Mutating a minibinder against an archaeal putative transcriptional regulator

The target is a putative transcriptional regulator from Archaea.

Target sequence: MKRSRLEIIIDILKVCGEETKKTSIIYKTNLNFIVTEKYLNILVNKKWVEKTENAYRITSEGRTFLNKAIEVNLPSELI

Starting binder sequence: MNEDEDEEDDEIFIPLMILLIILFLMLNHPEEFTSEAKRAVEKMLEVFEKIVEKSGDEEMQEILEKAEKIFKRLQ

Structure prediction before any mutation:
């Protein structure tokens, strides 16, 4: 069963809790390169993730979203 | 080329996800939200209903349906 866009966003935000390179994000989320790059660009544009030299890190705004999504169990509620 | 179209859809998708989270928070913590906040959420749902209908996006339709269901419980 494919992951929804919401699940993908949440998975990437969880991995970016520490400054993490794109290749490590791909490995940890079990996504492919194209999908990962697409969502990282979206998250950076929304300022939920910031890009450092060749790595990515969740912002305070992104962490707020992630914490609230976990609190309300958002991925399970969309099934 | 399709990536640009997907990017615009995700720009709508993220605010819709935020709205759903707000609705869950209102349900769980009703004392923290004013009647003005509830009215603003109602207006946003009306706007998203039109946008989501035009998009044809199944995931956004499911999210909107859940959000409307939660809002009905807040009434």
């Amino acid at each position: 069963m494919k992951r929804s866009r919401l699940e993908i966003i949440i998975d990437i935000l969880k991995v970016c809790g520490e400054e993490t390179k794109k290749t490590s994000i791909i490995y940890k989320t079990n996504l492919n390169f194209i999908v990962t790059e697409k969502y990282l660009n979206i998250l950076v544009n929304k300022k939920w993730v910031e890009k450092t030299e060749n790595a990515y890190r969740i912002t305070s705004e992104g962490r707020t979203f992630l914490n609230k999504a976990i609190e309300v169990n958002l991925p399970s509620e969309l099934i | 080329m399709n990536e640009d179209e997907d990017e615009e859809d995700d720009e709508i998708f993220i605010p819709l996800m935020i709205l759903l989270i707000i609705l869950f928070l209102m349900l769980n913590h009703p004392e923290e939200f004013t009647s003005e906040a509830k009215r603003a959420v109602e207006k946003m749902l009306e706007v998203f209903e039109k946008i989501v209908e035009k998009s044809g996006d199944e995931e956004m339709q499911e999210i909107l349906e859940k959000a409307e269901k939660i809002f009905k419980r807040l009434q």

All structures and binding effects described here are computed, not measured.

1. The starting binder, the running best for now, has no reliably modelled position on the target, so its Phe13, in helix 1, has no assignable contacts. If phenylalanine 13 is changed to isoleucine, would you expect a stronger or weaker binder? Result: Neither; predicted binding is comparable, and the mutation is not kept. Ile13 rests against target Arg5, but trading one hydrophobic side chain for another here brings no evident advantage.

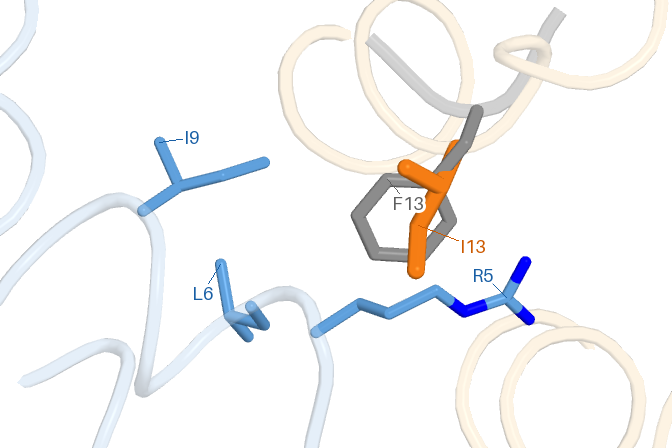
Phenylalanine 13 to isoleucine, with the old side chain in gray, the new one in orange, and target Arg5, Leu6 and Ile9 in blue. Here and below, any dashes link polar atoms that lie close in one sampled model; the discussion ignores those that don't recur across predictions.

2. Can a mutant with glutamate 11 to aspartate and phenylalanine 13 to tyrosine, both at helix 1 positions without established contacts, out-bind the running best? Result: No, it is predicted to fall short. Aspartate shortens an acidic side chain and tyrosine adds a hydroxyl to the ring, but with no dependable model of the complex, neither can be singled out.

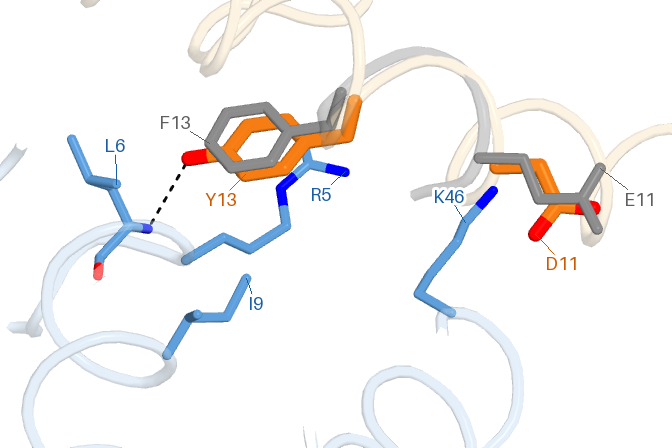
Phenylalanine 13 to tyrosine and glutamate 11 to aspartate, with target Arg5, Leu6, Ile9 and Lys46.

3. Binder Met60 lies in helix 3, with no known partner on the target. How is the thermodynamic favourability of binding affected by methionine 60 to glutamine? Result: It is predicted to go down. The binder's placement stays uncertain, so contacts offer no explanation. A polar amide may support the binder's own fold less well than hydrophobic methionine does.

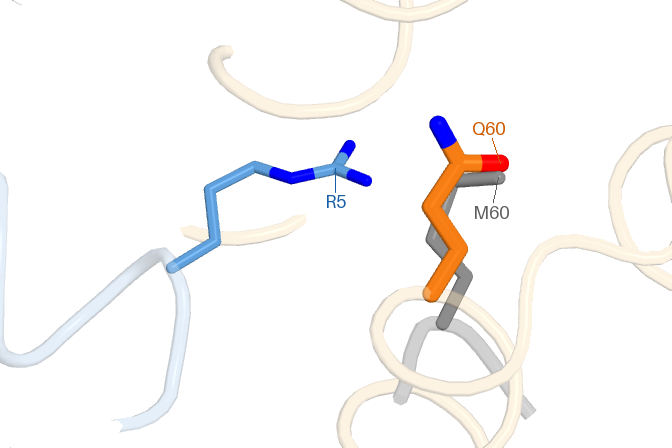
Methionine 60 to glutamine, with target Arg5.

4. Suppose helix 1, its contacts undefined, takes glutamate 11 to glutamine, phenylalanine 13 to valine and methionine 17 to tyrosine. Would you call this a stronger or weaker binder? Result: Weaker, by prediction. The mutant loses a charge, shrinks one side chain and enlarges another a turn away. It has no convincing bound arrangement, and the three effects cannot be separated.

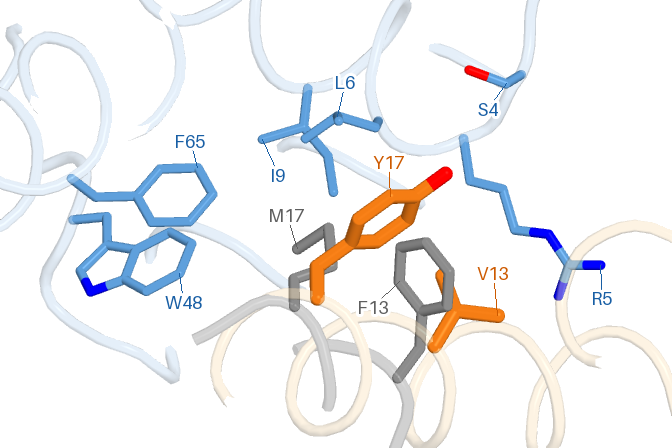
Methionine 17 to tyrosine and phenylalanine 13 to valine, with target Arg5, Leu6, Ile9, Trp48 and Phe65.

5. Binder Leu20 is in helix 1, Asp57 in a loop and Lys66 in helix 3, all without settled contacts. Can leucine 20 to proline, aspartate 57 to glutamate and lysine 66 to arginine together beat the running best? Result: No, computed binding is weaker, and the complex remains unresolved. Two mutations preserve charge, whereas proline lacks the backbone hydrogen that a helix uses for bonding. It is a plausible culprit, though untested alone.

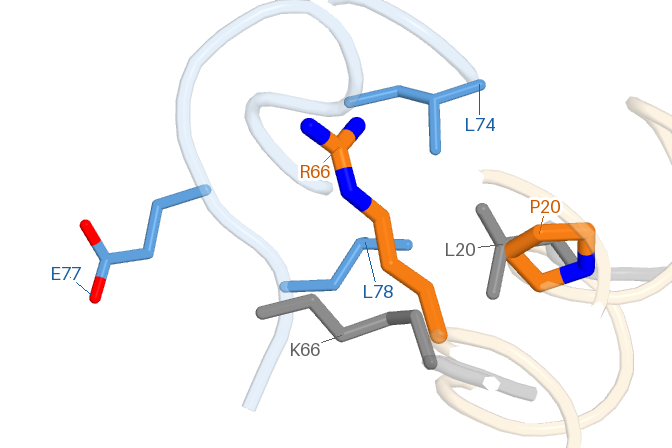
Lysine 66 to arginine and leucine 20 to proline, with target Leu74, Glu77 and Leu78.

6. How does the favourability of binding respond to aspartate 10 to glycine, isoleucine 14 to leucine and leucine 20 to lysine, three helix 1 positions whose partners are uncertain? Result: It is predicted to fall. No trustworthy contacts emerge. Glycine may loosen the helix, and lysine puts a charge into a hydrophobic stretch, but either explanation is conjecture.

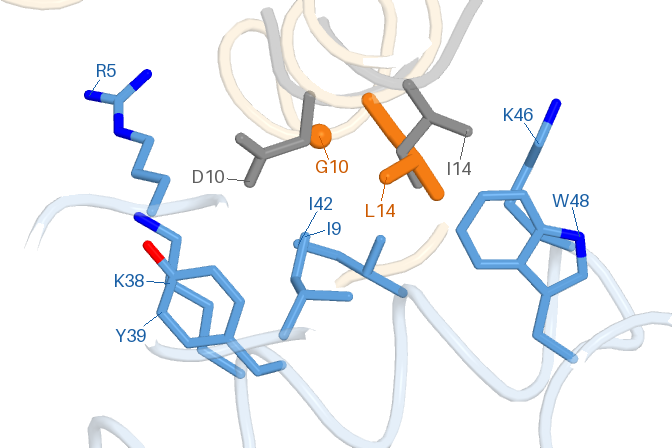
Isoleucine 14 to leucine and aspartate 10 to glycine, with target Ile9, Tyr39, Ile42, Lys46 and Trp48.

7. Can a mutant with phenylalanine 13 to methionine in helix 1 and lysine 66 to aspartate in helix 3 out-bind the running best, where neither position has defined contacts? Result: No, it is expected to bind less well. A rigid ring becomes a flexible chain and a positive charge becomes negative. The model cannot place this mutant securely, leaving the cause open.

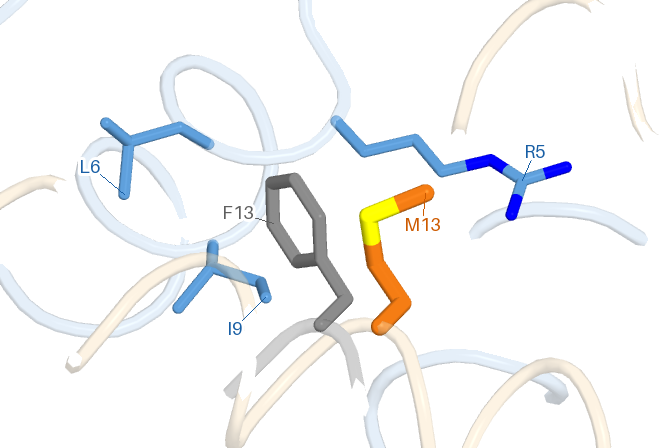
Phenylalanine 13 to methionine, with target Arg5, Leu6 and Ile9.

8. Binder Met17, also without established contacts, sits in the hydrophobic middle of helix 1. Would methionine 17 to glutamate give a stronger or weaker binder? Result: A weaker one is predicted, so the starting design remains the running best. There is again no reliable complex to inspect. If this stretch is buried on binding, stripping water from a carboxylate would be costly.

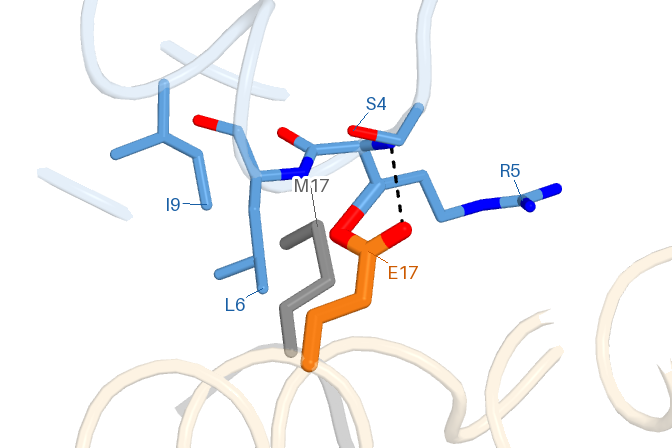
Methionine 17 to glutamate, with the old binder laid onto the new pose beside target Ser4, Arg5, Leu6 and Ile9.

9. Binder Ile21 lies one turn further along helix 1, its partners likewise unknown. Can the isoleucine 21 to leucine mutant out-bind the running best? Result: Yes, by a large predicted margin, and it becomes the running best. The binder now takes a defined position, with Leu21 nestled against target Phe65 and Lys68. Leucine is the same size as isoleucine but branches further from the backbone, which probably suits both the helix and the surface formed by the target's ring and lysine stem.

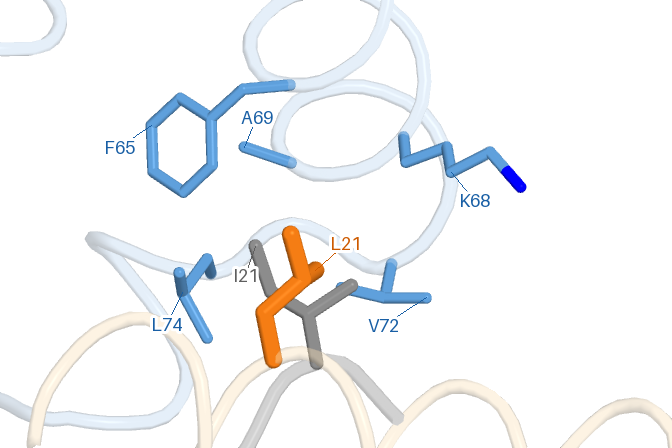
Isoleucine 21 to leucine, with target Phe65, Lys68, Ala69, Val72 and Leu74.

10. In helix 1, binder Leu25 lies against target Lys68 and Val72, while binder Asn28 grazes that same valine. How is the favourability of binding affected by leucine 25 to lysine with asparagine 28 to aspartate? Result: It drops sharply in the prediction, and the binder loses its defined position. A lysine at 25 could give up hydrophobic contact and repel target Lys68, but this pair does not isolate its effect.

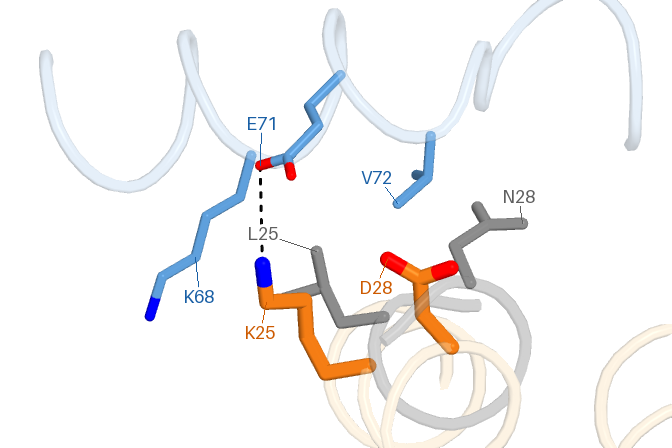
Leucine 25 to lysine and asparagine 28 to aspartate, with target Lys68, Glu71 and Val72.

11. If asparagine 28 to aspartate is made alone, replacing a residue that only brushes target Val72, would you expect a stronger or weaker binder? Result: Much weaker, as modelled, with no dependable placement. So faint a contact does not explain so large a loss. The new charge is evidently unfavourable in this particular sequence, so the previous result cannot simply be blamed on binder Lys25.

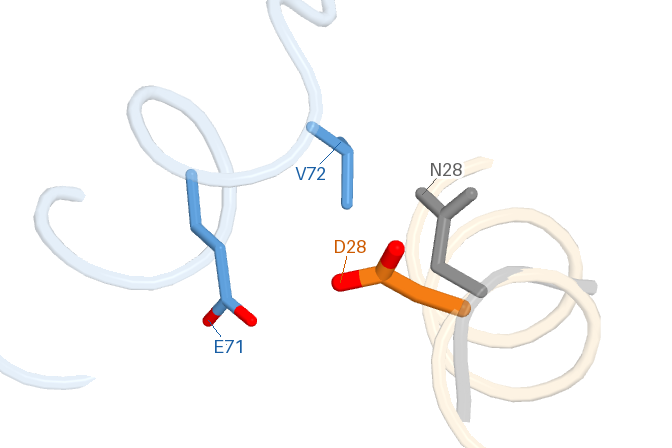
Asparagine 28 to aspartate, with the mutant laid onto the earlier design's pose beside target Glu71 and Val72.

12. Binder Asp10 touches target Ile42, and binder Phe13 covers target Arg5, Leu6 and Ile9. From helix 3, Glu59 meets target Ser4 and Arg5, forming a salt bridge with the arginine and a hydrogen bond to its backbone. Can aspartate 10 to leucine, phenylalanine 13 to leucine and glutamate 59 to phenylalanine together outdo the running best? Result: No, predicted binding falls far short, and no clear complex remains. Phenylalanine cannot reproduce the glutamate's polar bonds, a likely cost, although the other mutations may contribute.

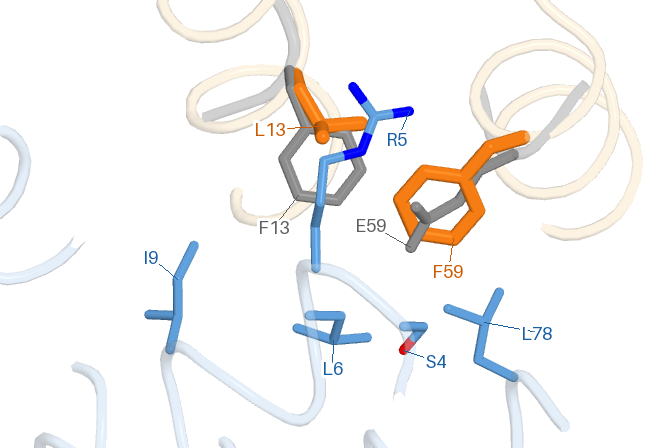
Glutamate 59 to phenylalanine and phenylalanine 13 to leucine, laid onto the earlier design's pose with target Ser4, Arg5, Leu6, Ile9 and Leu78.

13. Along helix 1, Asp9 skims target Arg5, Met17 contacts target Leu6, Ile9, Trp48 and Phe65, and Asn28 brushes target Val72. What happens to the favourability of binding with aspartate 9 to leucine, methionine 17 to leucine and asparagine 28 to aspartate? Result: It is predicted to rise greatly, and all three mutations join the running best. Leu9 lies against target Tyr39 and Ile42, Leu17 retains target Leu6 and Phe65, and Asp28 forms a salt bridge with target Lys68 despite the like charge of target Glu71 nearby. Elsewhere, binder Asp10 gains a salt bridge to target Lys46, while binder Ile14 and Leu21 reach target Ile9 and Thr64, respectively. Binder Phe24 loses contact with target Glu77, binder Leu25 leaves target Lys68, and binder His29 loses its hydrogen bond to target Glu71. The helix seems to settle differently, which may be why Asp28, harmful alone, is now accommodated. Extra hydrophobic burial by Leu9 could help, but no single mutation can claim the gain.

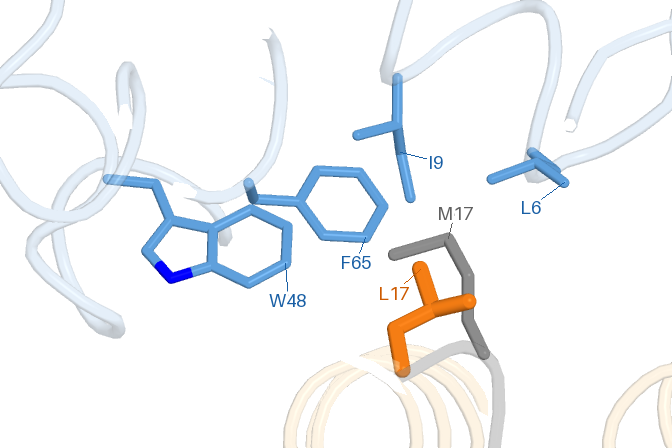
Methionine 17 to leucine, with target Leu6, Ile9, Trp48 and Phe65.

14. Binder Phe24 leans on target Lys68 and Val72. Binder Glu59 hydrogen-bonds to target Ser4 and the backbone of Arg5 and Leu6, and lies against Arg5 in a salt bridge. Would phenylalanine 24 to lysine with glutamate 59 to tryptophan make a stronger or weaker binder? Result: Far weaker in the prediction, with the placement no longer reliable. Either could be responsible: lysine brings a positive charge toward target Lys68, and bulky tryptophan cannot replace the carboxylate's network.

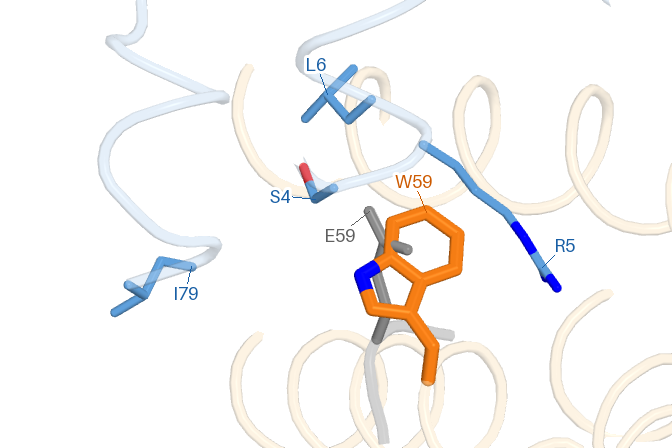
Glutamate 59 to tryptophan, with target Ser4, Arg5, Leu6 and Ile79.

15. Near the start of helix 1, Asp4 has no lasting target contact, while Asp6 touches target Lys38 and forms a salt bridge with it. Can a mutant with aspartate 4 to glutamate and aspartate 6 to phenylalanine out-bind the running best? Result: Yes, it is predicted to, and both mutations are carried forward. Glu4 still has no steady partner, but Phe6 spreads across target Val35, Lys38, Tyr39 and Ile42. Covering this largely hydrophobic patch plausibly outweighs the lost salt bridge, though the two mutations are not tested separately.

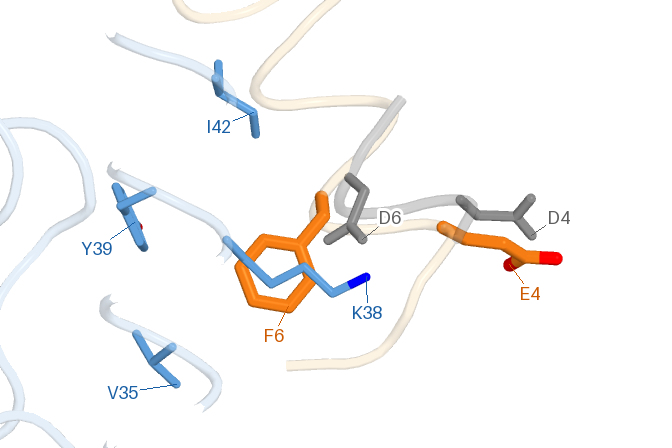
Aspartate 6 to phenylalanine and aspartate 4 to glutamate, with target Val35, Lys38, Tyr39 and Ile42.

16. Binder Asp10 touches target Ile42 and holds target Lys46 through a salt bridge and a backbone hydrogen bond. Binder Phe13 sits on target Arg5, Leu6 and Ile9. How is the favourability of binding affected by aspartate 10 to lysine and phenylalanine 13 to glutamine? Result: It goes down steeply as computed, and the complex becomes uncertain. The charge reversal probably turns attraction to target Lys46 into repulsion, while glutamine offers less hydrophobic surface than the ring. Their shares of the loss are unknown.

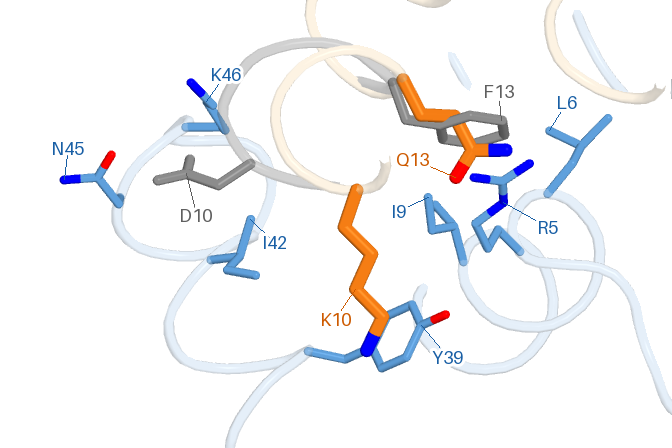
Aspartate 10 to lysine and phenylalanine 13 to glutamine, laid onto the earlier design's pose with target Arg5, Leu6, Ile9, Ile42 and Lys46.

17. In helix 3, Glu59 bonds with target Ser4, Arg5 and Leu6, and Ile63 contacts target Leu78. If glutamate 59 to aspartate and isoleucine 63 to valine are made, would you expect a stronger or weaker binder? Result: Much weaker, by prediction. Asp59 keeps the salt bridge and backbone hydrogen bond with target Arg5 but loses the bonds to Ser4 and Leu6, and Val63 has no steady contact. Binder Met1 gains a backbone hydrogen bond to target Lys38, while binder Phe6 and Ile14 lose target Tyr39 and Trp48, respectively. Each mutation preserves chemical character and removes one carbon, suggesting that reach matters at one or both sites.

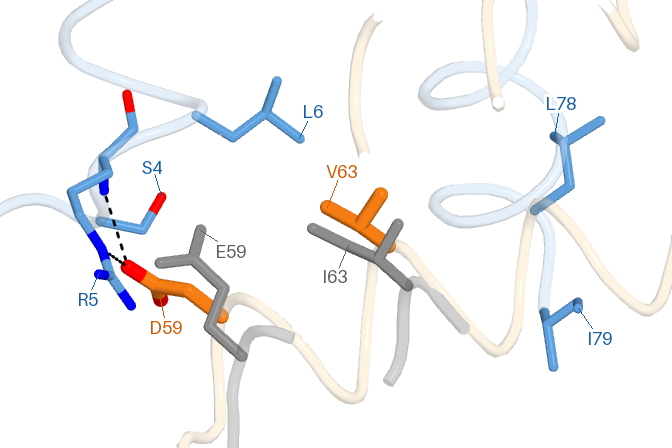
Glutamate 59 to aspartate and isoleucine 63 to valine, with target Ser4, Arg5, Leu6, Leu78 and Ile79.

18. Met1, in the binder's opening loop, grazes target Tyr39. In helix 3, Ile63 meets target Leu78 and Lys66 forms a salt bridge with target Glu77. Can methionine 1 to leucine, isoleucine 63 to leucine and lysine 66 to serine together beat the running best? Result: No, predicted binding is weaker, and none is kept. Leu1 rests on target Tyr39 and Leu63 still reaches target Leu78, but Ser66 has no stable partner. The missing salt bridge is a likely cause, though it is not isolated here.

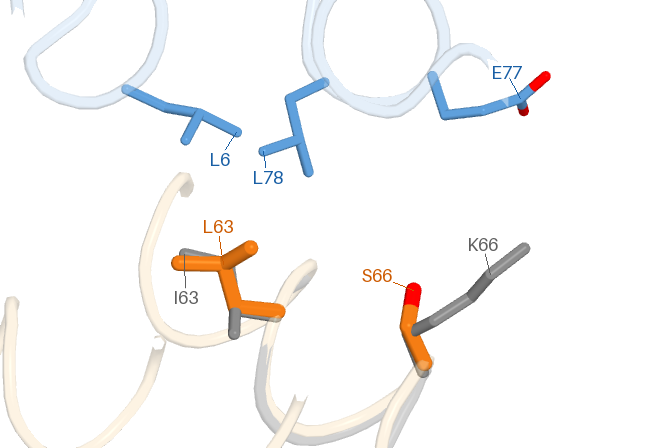
Isoleucine 63 to leucine and lysine 66 to serine, with target Leu6, Glu77 and Leu78.

The best design overall is mutant 15, which has a confidently modelled interface and is predicted to bind far better than the start. It carries aspartate 4 to glutamate, aspartate 6 to phenylalanine, aspartate 9 to leucine, methionine 17 to leucine, isoleucine 21 to leucine and asparagine 28 to aspartate.

Final sequence: MNEEEFEELDEIFIPLLILLLILFLMLDHPEEFTSEAKRAVEKMLEVFEKIVEKSGDEEMQEILEKAEKIFKRLQ

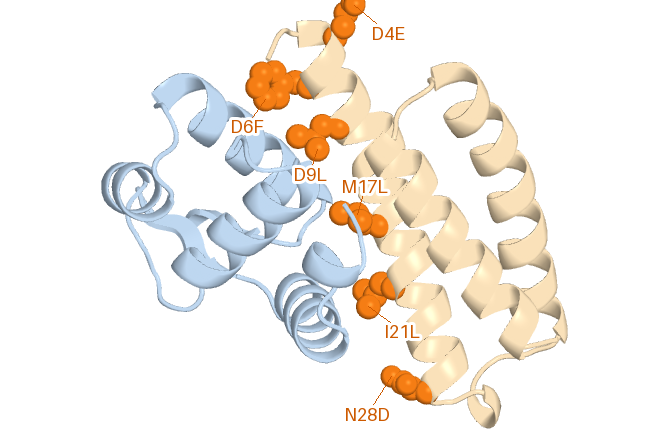
The whole final complex, with the target in pale blue, the binder in pale orange, and side chains that differ from the start as orange spheres.

Against this target, the predictions favour a long hydrophobic face on binder helix 1. At one end, Phe6 and Leu9 cover the patch around target Tyr39 and Ile42. In the middle, binder Phe13, Ile14, Leu17 and Ile18 share target Leu6, Ile9, Trp48 and Phe65. Further along, binder Leu20, Leu21 and Phe24 meet target Thr64, Phe65, Lys68, Val72 and Leu74. Shape counts too: leucine in place of isoleucine at 21 is the one gain traced to a single mutation.

Around that face, the predictions favour complementary charges: binder Asp10 with target Lys46, binder Lys66 with target Glu77, and binder Glu8, Asp57 and Glu59 with target Arg5. Helix 3 appears to need glutamate's length at 59 to reach target Ser4 and the adjoining backbone, and a hydrophobic side chain at 63 large enough to meet target Leu78.

They disfavour charges or proline within the hydrophobic face, removal or reversal of the charges at 10, 59 and 66, and shortening 59 and 63 together, although most of this evidence comes from combined mutations. Aspartate at 28 calls for care, since it sharply weakens predicted binding alone and is accommodated when it arrives with leucines at 9 and 17.